Designing a minibinder against a Bastillevirinae DUF4376 protein

The target was a DUF4376 domain-containing protein from Bastillevirinae, possibly just one domain of it. Its site was a largely helical surface, with hydrophobic side chains bordered by polar and charged ones.

Target sequence: MIFDNLPLYERELITRGFDKMIPDYQNSLMNAISRKTGMLLWQIRAEDILKYHKDLKISMHNEFCEIAIAGGFTATNGHRYRTNADDQTNFLGKMIFLLMKPETAEVGWKAEDVGDYVIHTKEEWLQVALEGFAHKEAQLTKFNEKTKTIRAATTHDQVVAVSWSGDGPHK

Starting minibinder, 72 residues: MEEEEKKAKELFEDEPELKKRIFEEGLKSVEEASELVEKFQELQKKNPFKAARYGYAFMVLVRRYLEKKGII

Structure prediction before any mutation:
């Protein structure tokens, strides 16, 4: 979930927590919980509200993780490369090609900082591909650790405090 | 390089069979590489974390195979 696309009561939940929201936003959130869970309003307990807060936060961090993976990485050769799902498949396909055609000396591959194909030695390209999968692994590990921290929270303030970037509750 | 191998070993501490495959046994054939790519594609939809590990393992295996053959 992208923060700027959330309804105002969810933005306030992310930035302030349930207890610091105005009553109109608290009521809107209670209705959202009811719609999501099928619970009647009087059945909703404090732990259900905290769970909704956690689930929303985890959904936001999932989006941050996907954006970070798709946004690419800077390789140790200094160039930037894409790593979306199609790029990952293409990395693997090129590896099969290199196995089948071992006489191949160079690999042309697009570098995002150049905006065009760059010629790589086989060894250099293998390193770039390795770093691309390492980037994906690092982002997924970060998401897992942030999720553990969110799930361990016992208060809305603790959930608010979890930051993906370190720059605030919605970043 | 040693830094890359150290990082790869750490990524697979909870996958001992895959760790052994990568760092001890190596790639046996080009046909095996194709099978690993198919496994990667199957995992991508079910368990992205494990799929990322297999993609990384695939790259390490292929690099080692090419080094063993004197191609790189």
């Amino acid at each position: 979930m992208i923060f700027d696309n959330l309804p105002l009561y969810e933005r306030e939940l992310i930035t302030r927590g349930f207890d610091k929201m105005i009553p109109d936003y608290q009521n809107s959130l209670m209705n959202a919980i009811s719609r999501k869970t099928g619970m009647l309003l009087w059945q909703i307990r404090a732990e259900d509200i905290l769970k909704y807060h956690k689930d929303l936060k985890i959904s936001m961090h999932n989006e941050f993780c996907e954006i970070a993976i798709a946004g690419g990485f800077t390789a140790t050769n200094g160039h930037r490369y894409r790593t979306n799902a199609d790029d990952q498949t293409n990395f693997l396909g090129k590896m099969i090609f290199l196995l089948m055609k071992p006489e191949t000396a160079e690999v042309g591959w697009k570098a995002e900082d150049v905006g065009d194909y760059v010629i790589h030695t086989k060894e250099e390209w293998l390193q770039v591909a390795l770093e691309g999968f390492a980037h994906k692994e690092a982002q997924l590990t970060k998401f897992n650790e942030k999720t553990k921290t969110i799930r361990a929270a016992t208060t809305h303030d603790q959930v608010v405090a979890v930051s993906w970037s370190g720059d605030g509750p919605h970043k | 390089m040693e830094e890359e191998e150290k990082k790869a070993k750490e990524l697979f501490e909870d996958e001992p069979e895959l760790k052994k495959r990568i760092f001890e046994e190596g790639l046996k054939s080009v046909e095996e590489a194709s099978e690993l790519v198919e496994k990667f594609q199957e995992l991508q939809k079910k368990n992205p974390f494990k799929a990322a590990r297999y993609g990384y393992a695939f790259m390490v295996l292929v690099r080692r195979y090419l080094e063993k053959k004197g191609i790189i």

All structures and outcomes here were computed, and none was measured in an experiment. Each step made substitutions in the parent, the best binder up to that point.

1. F40L and A52K changed Phe40, which lay against target Leu92 and Phe133, and Ala52, which met target Lys136 and Glu137. The pair was computed to be unfavorable and was dropped. The variant could not be placed reliably; lost aromatic packing or a lysine crowded beside target Lys136 may have been responsible.

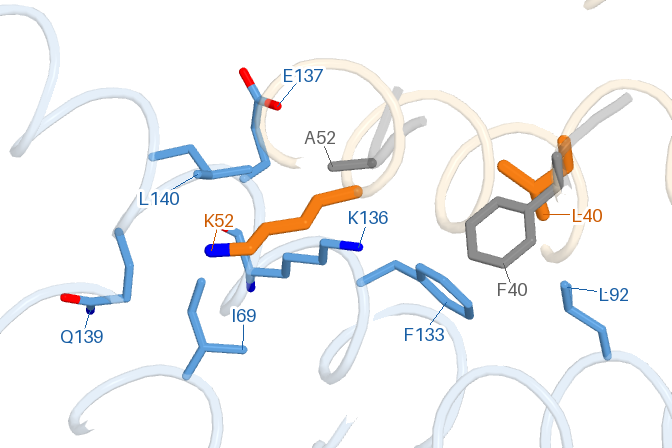
A52K and F40L overlaid on the parent's pose, with old side chains gray, new ones orange, and target residues, including Leu92, Phe133, Lys136 and Glu137, blue. Throughout, dashed lines are the polar contacts of just the one model drawn; the text goes by what most predictions agree on, which may be fewer bonds.

2. E25G and S34E replaced Glu25, which had no stable target contact, and Ser34, which grazed target Ile96. Predicted binding was essentially unchanged, and the parent stayed. Glu34 rested on target Ile96 and binder Phe40 reached target Gln88, but these extra contacts apparently added little.

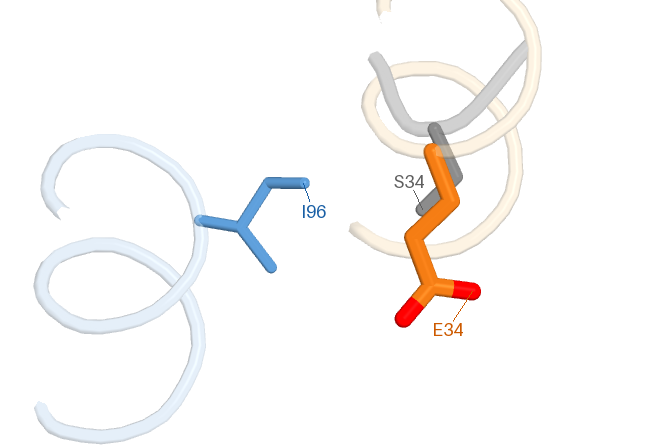
S34E beside target Ile96.

3. V37E, A52R and Y56L altered Val37, on target Leu92 and Ile96; Ala52, on target Lys136 and Glu137; and Tyr56, on target Leu130, Phe133 and Ala134. The variant underperformed in silico and was discarded. Its position was uncertain, plausibly because a carboxylate faced hydrophobic surface and a broad ring was gone.

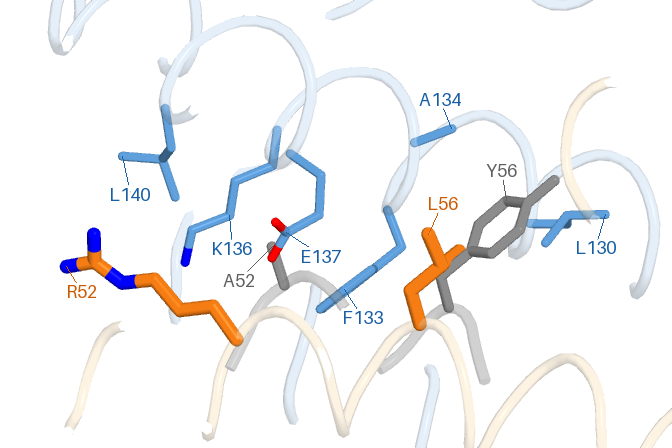
A52R and Y56L near target Leu130, Phe133, Lys136 and Glu137.

4. V37L, R53K and I71Q came next. Val37 contacted target Leu92 and Ile96, Arg53 brushed target Glu137, and Ile71 met target Pro102 and Lys122. The modelled interaction held about level, so the parent remained. Leu37 and Lys53 kept the same partners, as might be expected of conservative substitutions. Gln71 retained target Pro102 and made a backbone hydrogen bond to target Lys122.

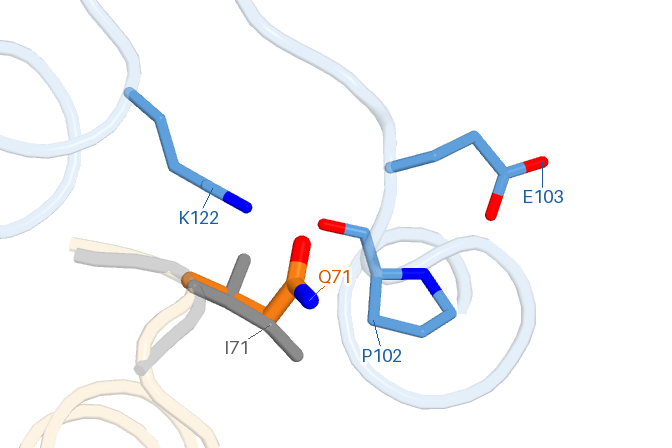
I71Q with target Pro102, Glu103 and Lys122.

5. Q41N, Q44W and I71W replaced Gln41, which skimmed target Thr89; Gln44, hydrogen-bonded to target Gln88 and Lys136; and Ile71, against target Pro102 and Lys122. The variant was predicted to bind worse and was set aside. No dependable pose emerged, perhaps because tryptophan could not reproduce the hydrogen bonds of Gln44.

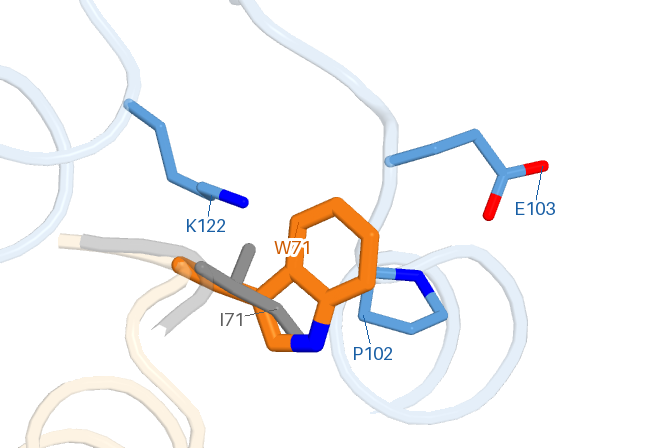
I71W with target Pro102, Glu103 and Lys122.

6. F40W, R53N and F58W changed Phe40, on target Leu92 and Phe133; Arg53, just reaching target Glu137; and Phe58, on target Leu92, Met95 and Ile96. Together they were predicted to diminish binding and were not kept. The binding geometry was unresolved, though two larger rings might have crowded target Leu92.

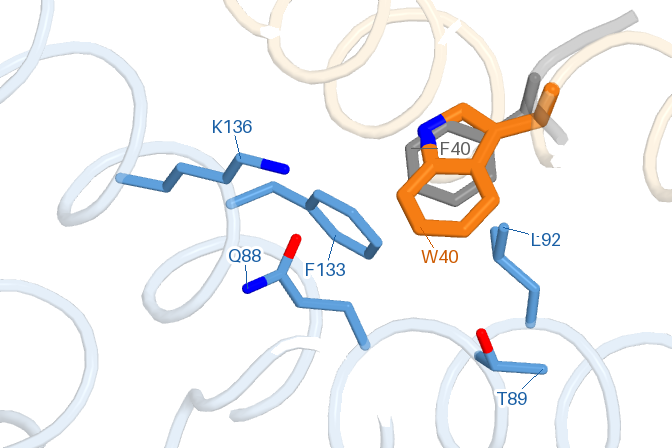
F40W among target Gln88, Leu92, Phe133 and Lys136.

7. A33W enlarged Ala33, which lightly touched target Ile96 and Leu99, while Q44T shortened the hydrogen-bonding partner of target Gln88 and Lys136. The modelled interaction got weaker, and the parent stood. No trustworthy placement was found. Threonine may have been too short for those bonds, or tryptophan too bulky.

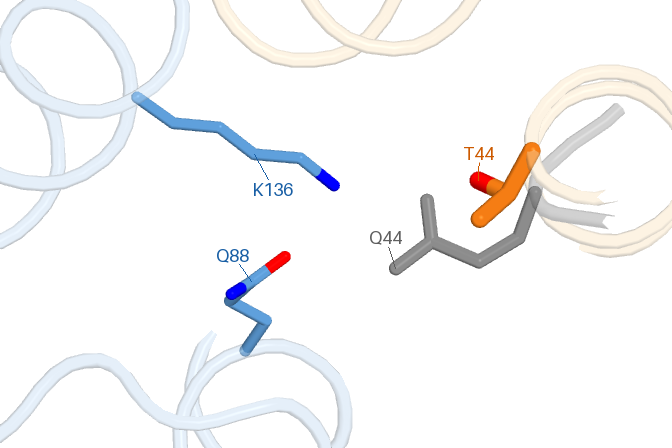
Q44T with target Gln88 and Lys136.

8. F58D and V62G replaced Phe58, against target Leu92, Met95 and Ile96, and Val62, against target Met95 and Leu99. This variant outperformed the parent in silico and took its place. Asp58 kept target Leu92 and Met95, while Gly62 only grazed the valine's partners. Binder Phe40, Arg63 and Leu66 gained target Gln88, Leu126 and Leu99, respectively, though other contacts were lost. The contacts did not readily explain the gain.

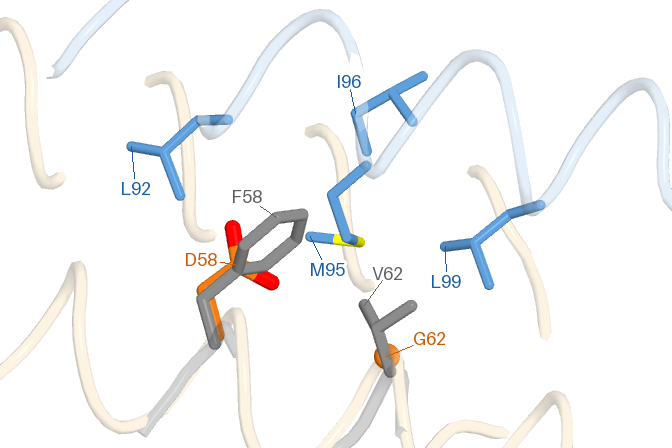
F58D and V62G facing target Leu92, Met95, Ile96 and Leu99.

9. G55F and Y56V altered Gly55, in faint contact with target Leu92 and Phe133, and Tyr56, lying across target Leu130, Phe133 and Ala134. The pair was computed to be strongly unfavorable and was rejected. The binder had no convincing pose. Position 55 may have lacked room for a ring, and valine probably covered less surface than tyrosine.

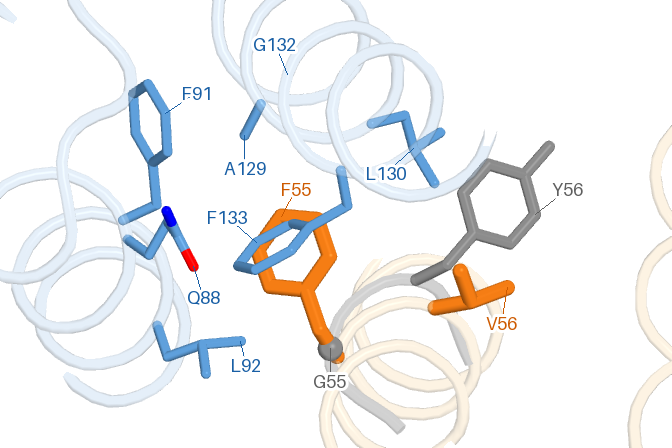
G55F and Y56V overlaid on the parent's pose, near target Leu92, Leu130 and Phe133.

10. E4Q and R53I removed two charges. Glu4 hydrogen-bonded to target Gln127 and touched target Leu130, while Arg53 by now formed a salt bridge with target Glu137. The variant was predicted to bind worse and was dropped. It adopted a different pose, with Gln4 on target Gly93 and Ile96, hydrogen-bonding to the glycine's backbone, and Ile53 on target Met95. The original polar pairs may have helped set the orientation.

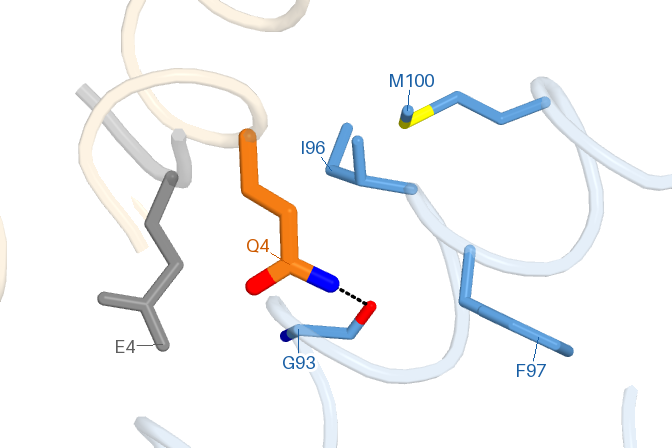
E4Q near target Gly93, Ile96, Phe97 and Met100, with the parent overlaid on the variant's pose.

11. A51W and I72R changed Ala51, which had no persistent target contact, and Ile72, which leaned on target Lys122. The modelled interaction got much weaker, so neither was retained. Placement became unreliable, possibly through tryptophan's bulk or repulsion between the arginine and target Lys122.

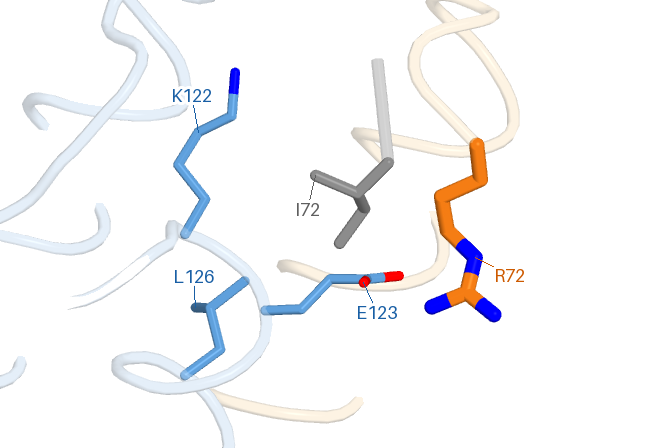
I72R overlaid on the parent's pose, beside target Lys122, Glu123 and Leu126.

12. A52G, G55L and I72V replaced Ala52, on target Lys136; Gly55, brushing target Leu92 and Phe133; and Ile72, on target Lys122. The variant underperformed by a wide margin in silico and was discarded. Its pose was doubtful. As in step 9, a large side chain at position 55 may have held the helices apart.

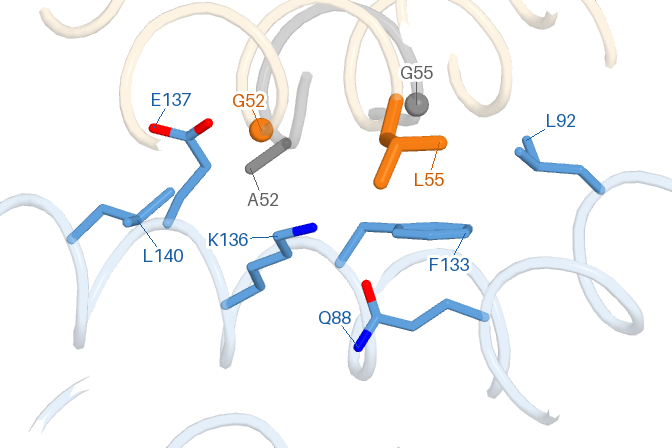
G55L and A52G near target Leu92, Phe133, Lys136 and Glu137.

13. A51F added a ring at Ala51, still without a regular target partner, and D58F restored one at Asp58, which touched target Leu92 and Met95. The pair was predicted to boost binding and was carried forward. Phe51 nestled against target Gln88, Leu92 and Phe133, while binder Phe40 gave up target Gln88 and Phe133. Phe58 regained target Ile96. Fuller hydrophobic coverage probably helped, although neither ring was tested alone.

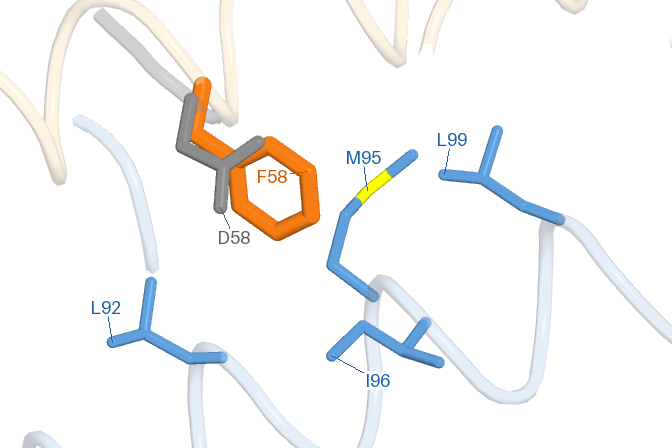
D58F facing target Leu92, Met95, Ile96 and Leu99.

14. K7L and E15D changed residues with no lasting target contact, and V37M replaced a valine that by now only skimmed target Thr89 and Ile96. The set was computed to be favorable and entered the parent. Leu7 and Asp15 stayed off the interface, whereas Met37 spread over target Leu92, Gly93 and Ile96, and binder Leu27 gained target Met100. Flexible methionine may have filled the space above the glycine, though indirect effects of the other substitutions remained possible.

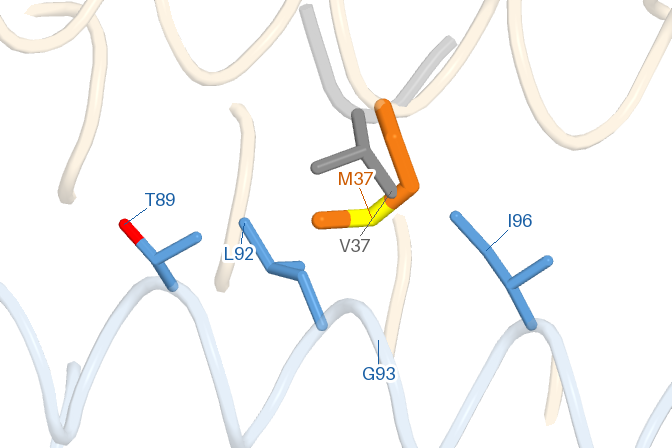
V37M with target Thr89, Leu92, Gly93 and Ile96.

15. Y65F and I71L altered Tyr65, on target Leu99, and Ile71, on target Pro102. The modelled interaction got stronger, and both were kept. Phe65 contacted target Leu99 and Pro102, while Leu71 held that proline and added a backbone hydrogen bond to target Lys122. Target Leu99 also gained packing from binder Ile22 and a backbone-to-backbone hydrogen bond with binder Leu27. These modest changes perhaps let this edge seat more closely.

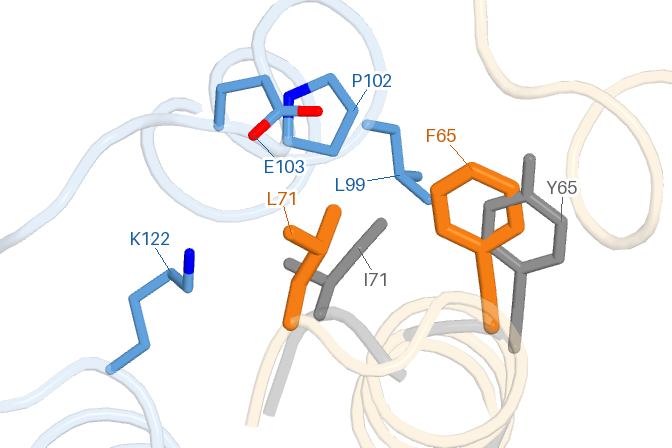
I71L and Y65F near target Leu99, Pro102 and Lys122.

16. F40V and R53L replaced Phe40, against target Leu92, and Arg53, salt-bridged to target Glu137. The variant was predicted to bind far worse, and the parent stayed. Both new residues touched the same partners, but the salt bridge vanished, as did the hydrogen bonds from binder Gln44 to target Gln88 and binder Leu27 to target Leu99. Losing charge and bulk together probably loosened the wider interface.

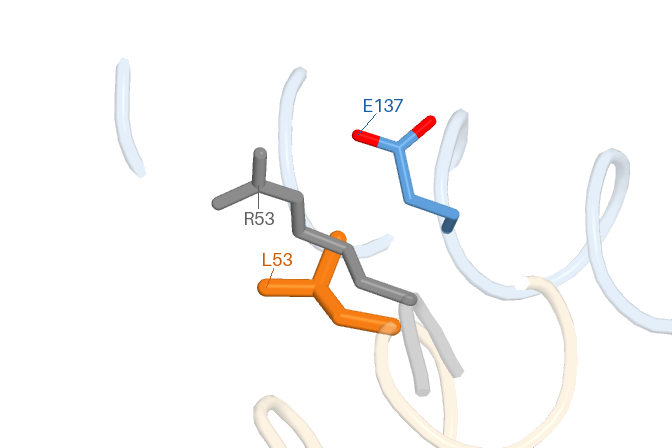
R53L beside target Glu137.

17. A52L, R53Y and Y56K changed Ala52, on target Lys136 and Glu137; Arg53, paired with that glutamate; and Tyr56, on target Leu130, Phe133 and Ala134. They were predicted to diminish binding and were not adopted. Leu52 added target Phe133, Tyr53 scarcely reached target Glu137, and Lys56 took over the salt bridge but lost target Leu130 and Ala134. The relocated charge apparently could not make up for the lost packing.

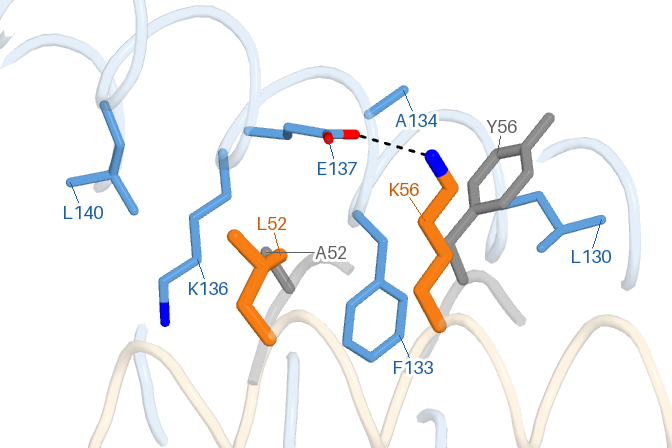
A52L and Y56K near target Leu130, Phe133, Lys136 and Glu137.

The best design came from step 15 and was predicted to bind far better than the start, with a confidently modelled interface. It carried K7L, E15D, V37M, A51F, V62G, Y65F and I71L.

Final sequence: MEEEEKLAKELFEDDPELKKRIFEEGLKSVEEASELMEKFQELQKKNPFKFARYGYAFMVLGRRFLEKKGLI

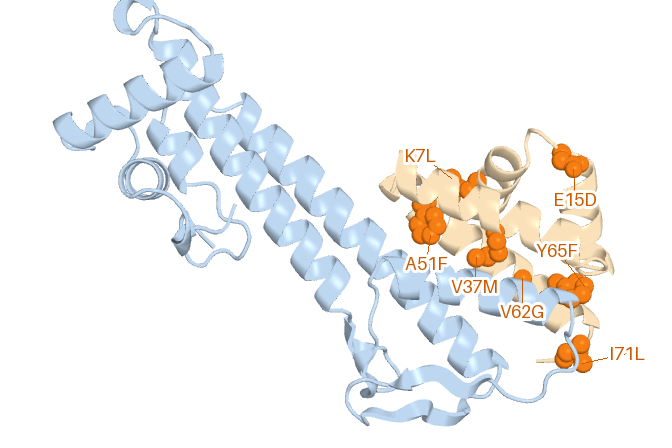
The final complex, with the target pale blue, the binder pale orange, and side chains differing from the start as orange spheres.

Because substitutions always came in groups, individual preferences remained inferences. The predictions favored hydrophobic cover over target Leu92, Met95, Ile96, Leu130 and Phe133, supplied by the binder's aromatic Phe40, Phe51, Tyr56 and Phe58 and flexible Met37 and Met59. Near target Leu99 and Pro102, they favored nonpolar binder residues such as Leu27, Phe65 and Leu71. At the rim, the preferred design paired binder Gln44 with target Gln88, binder Arg63 with target Gln127, and a positive charge at binder position 53 with target Glu137.

The predictions disfavored combinations that put bulk at binder position 55, replaced binder Phe40, Gln44, Ala52 or Tyr56, or removed the charge at position 53. Overall, they favored a well-filled hydrophobic center, small residues at binder positions 52 and 55, and matched polar partners around the edge.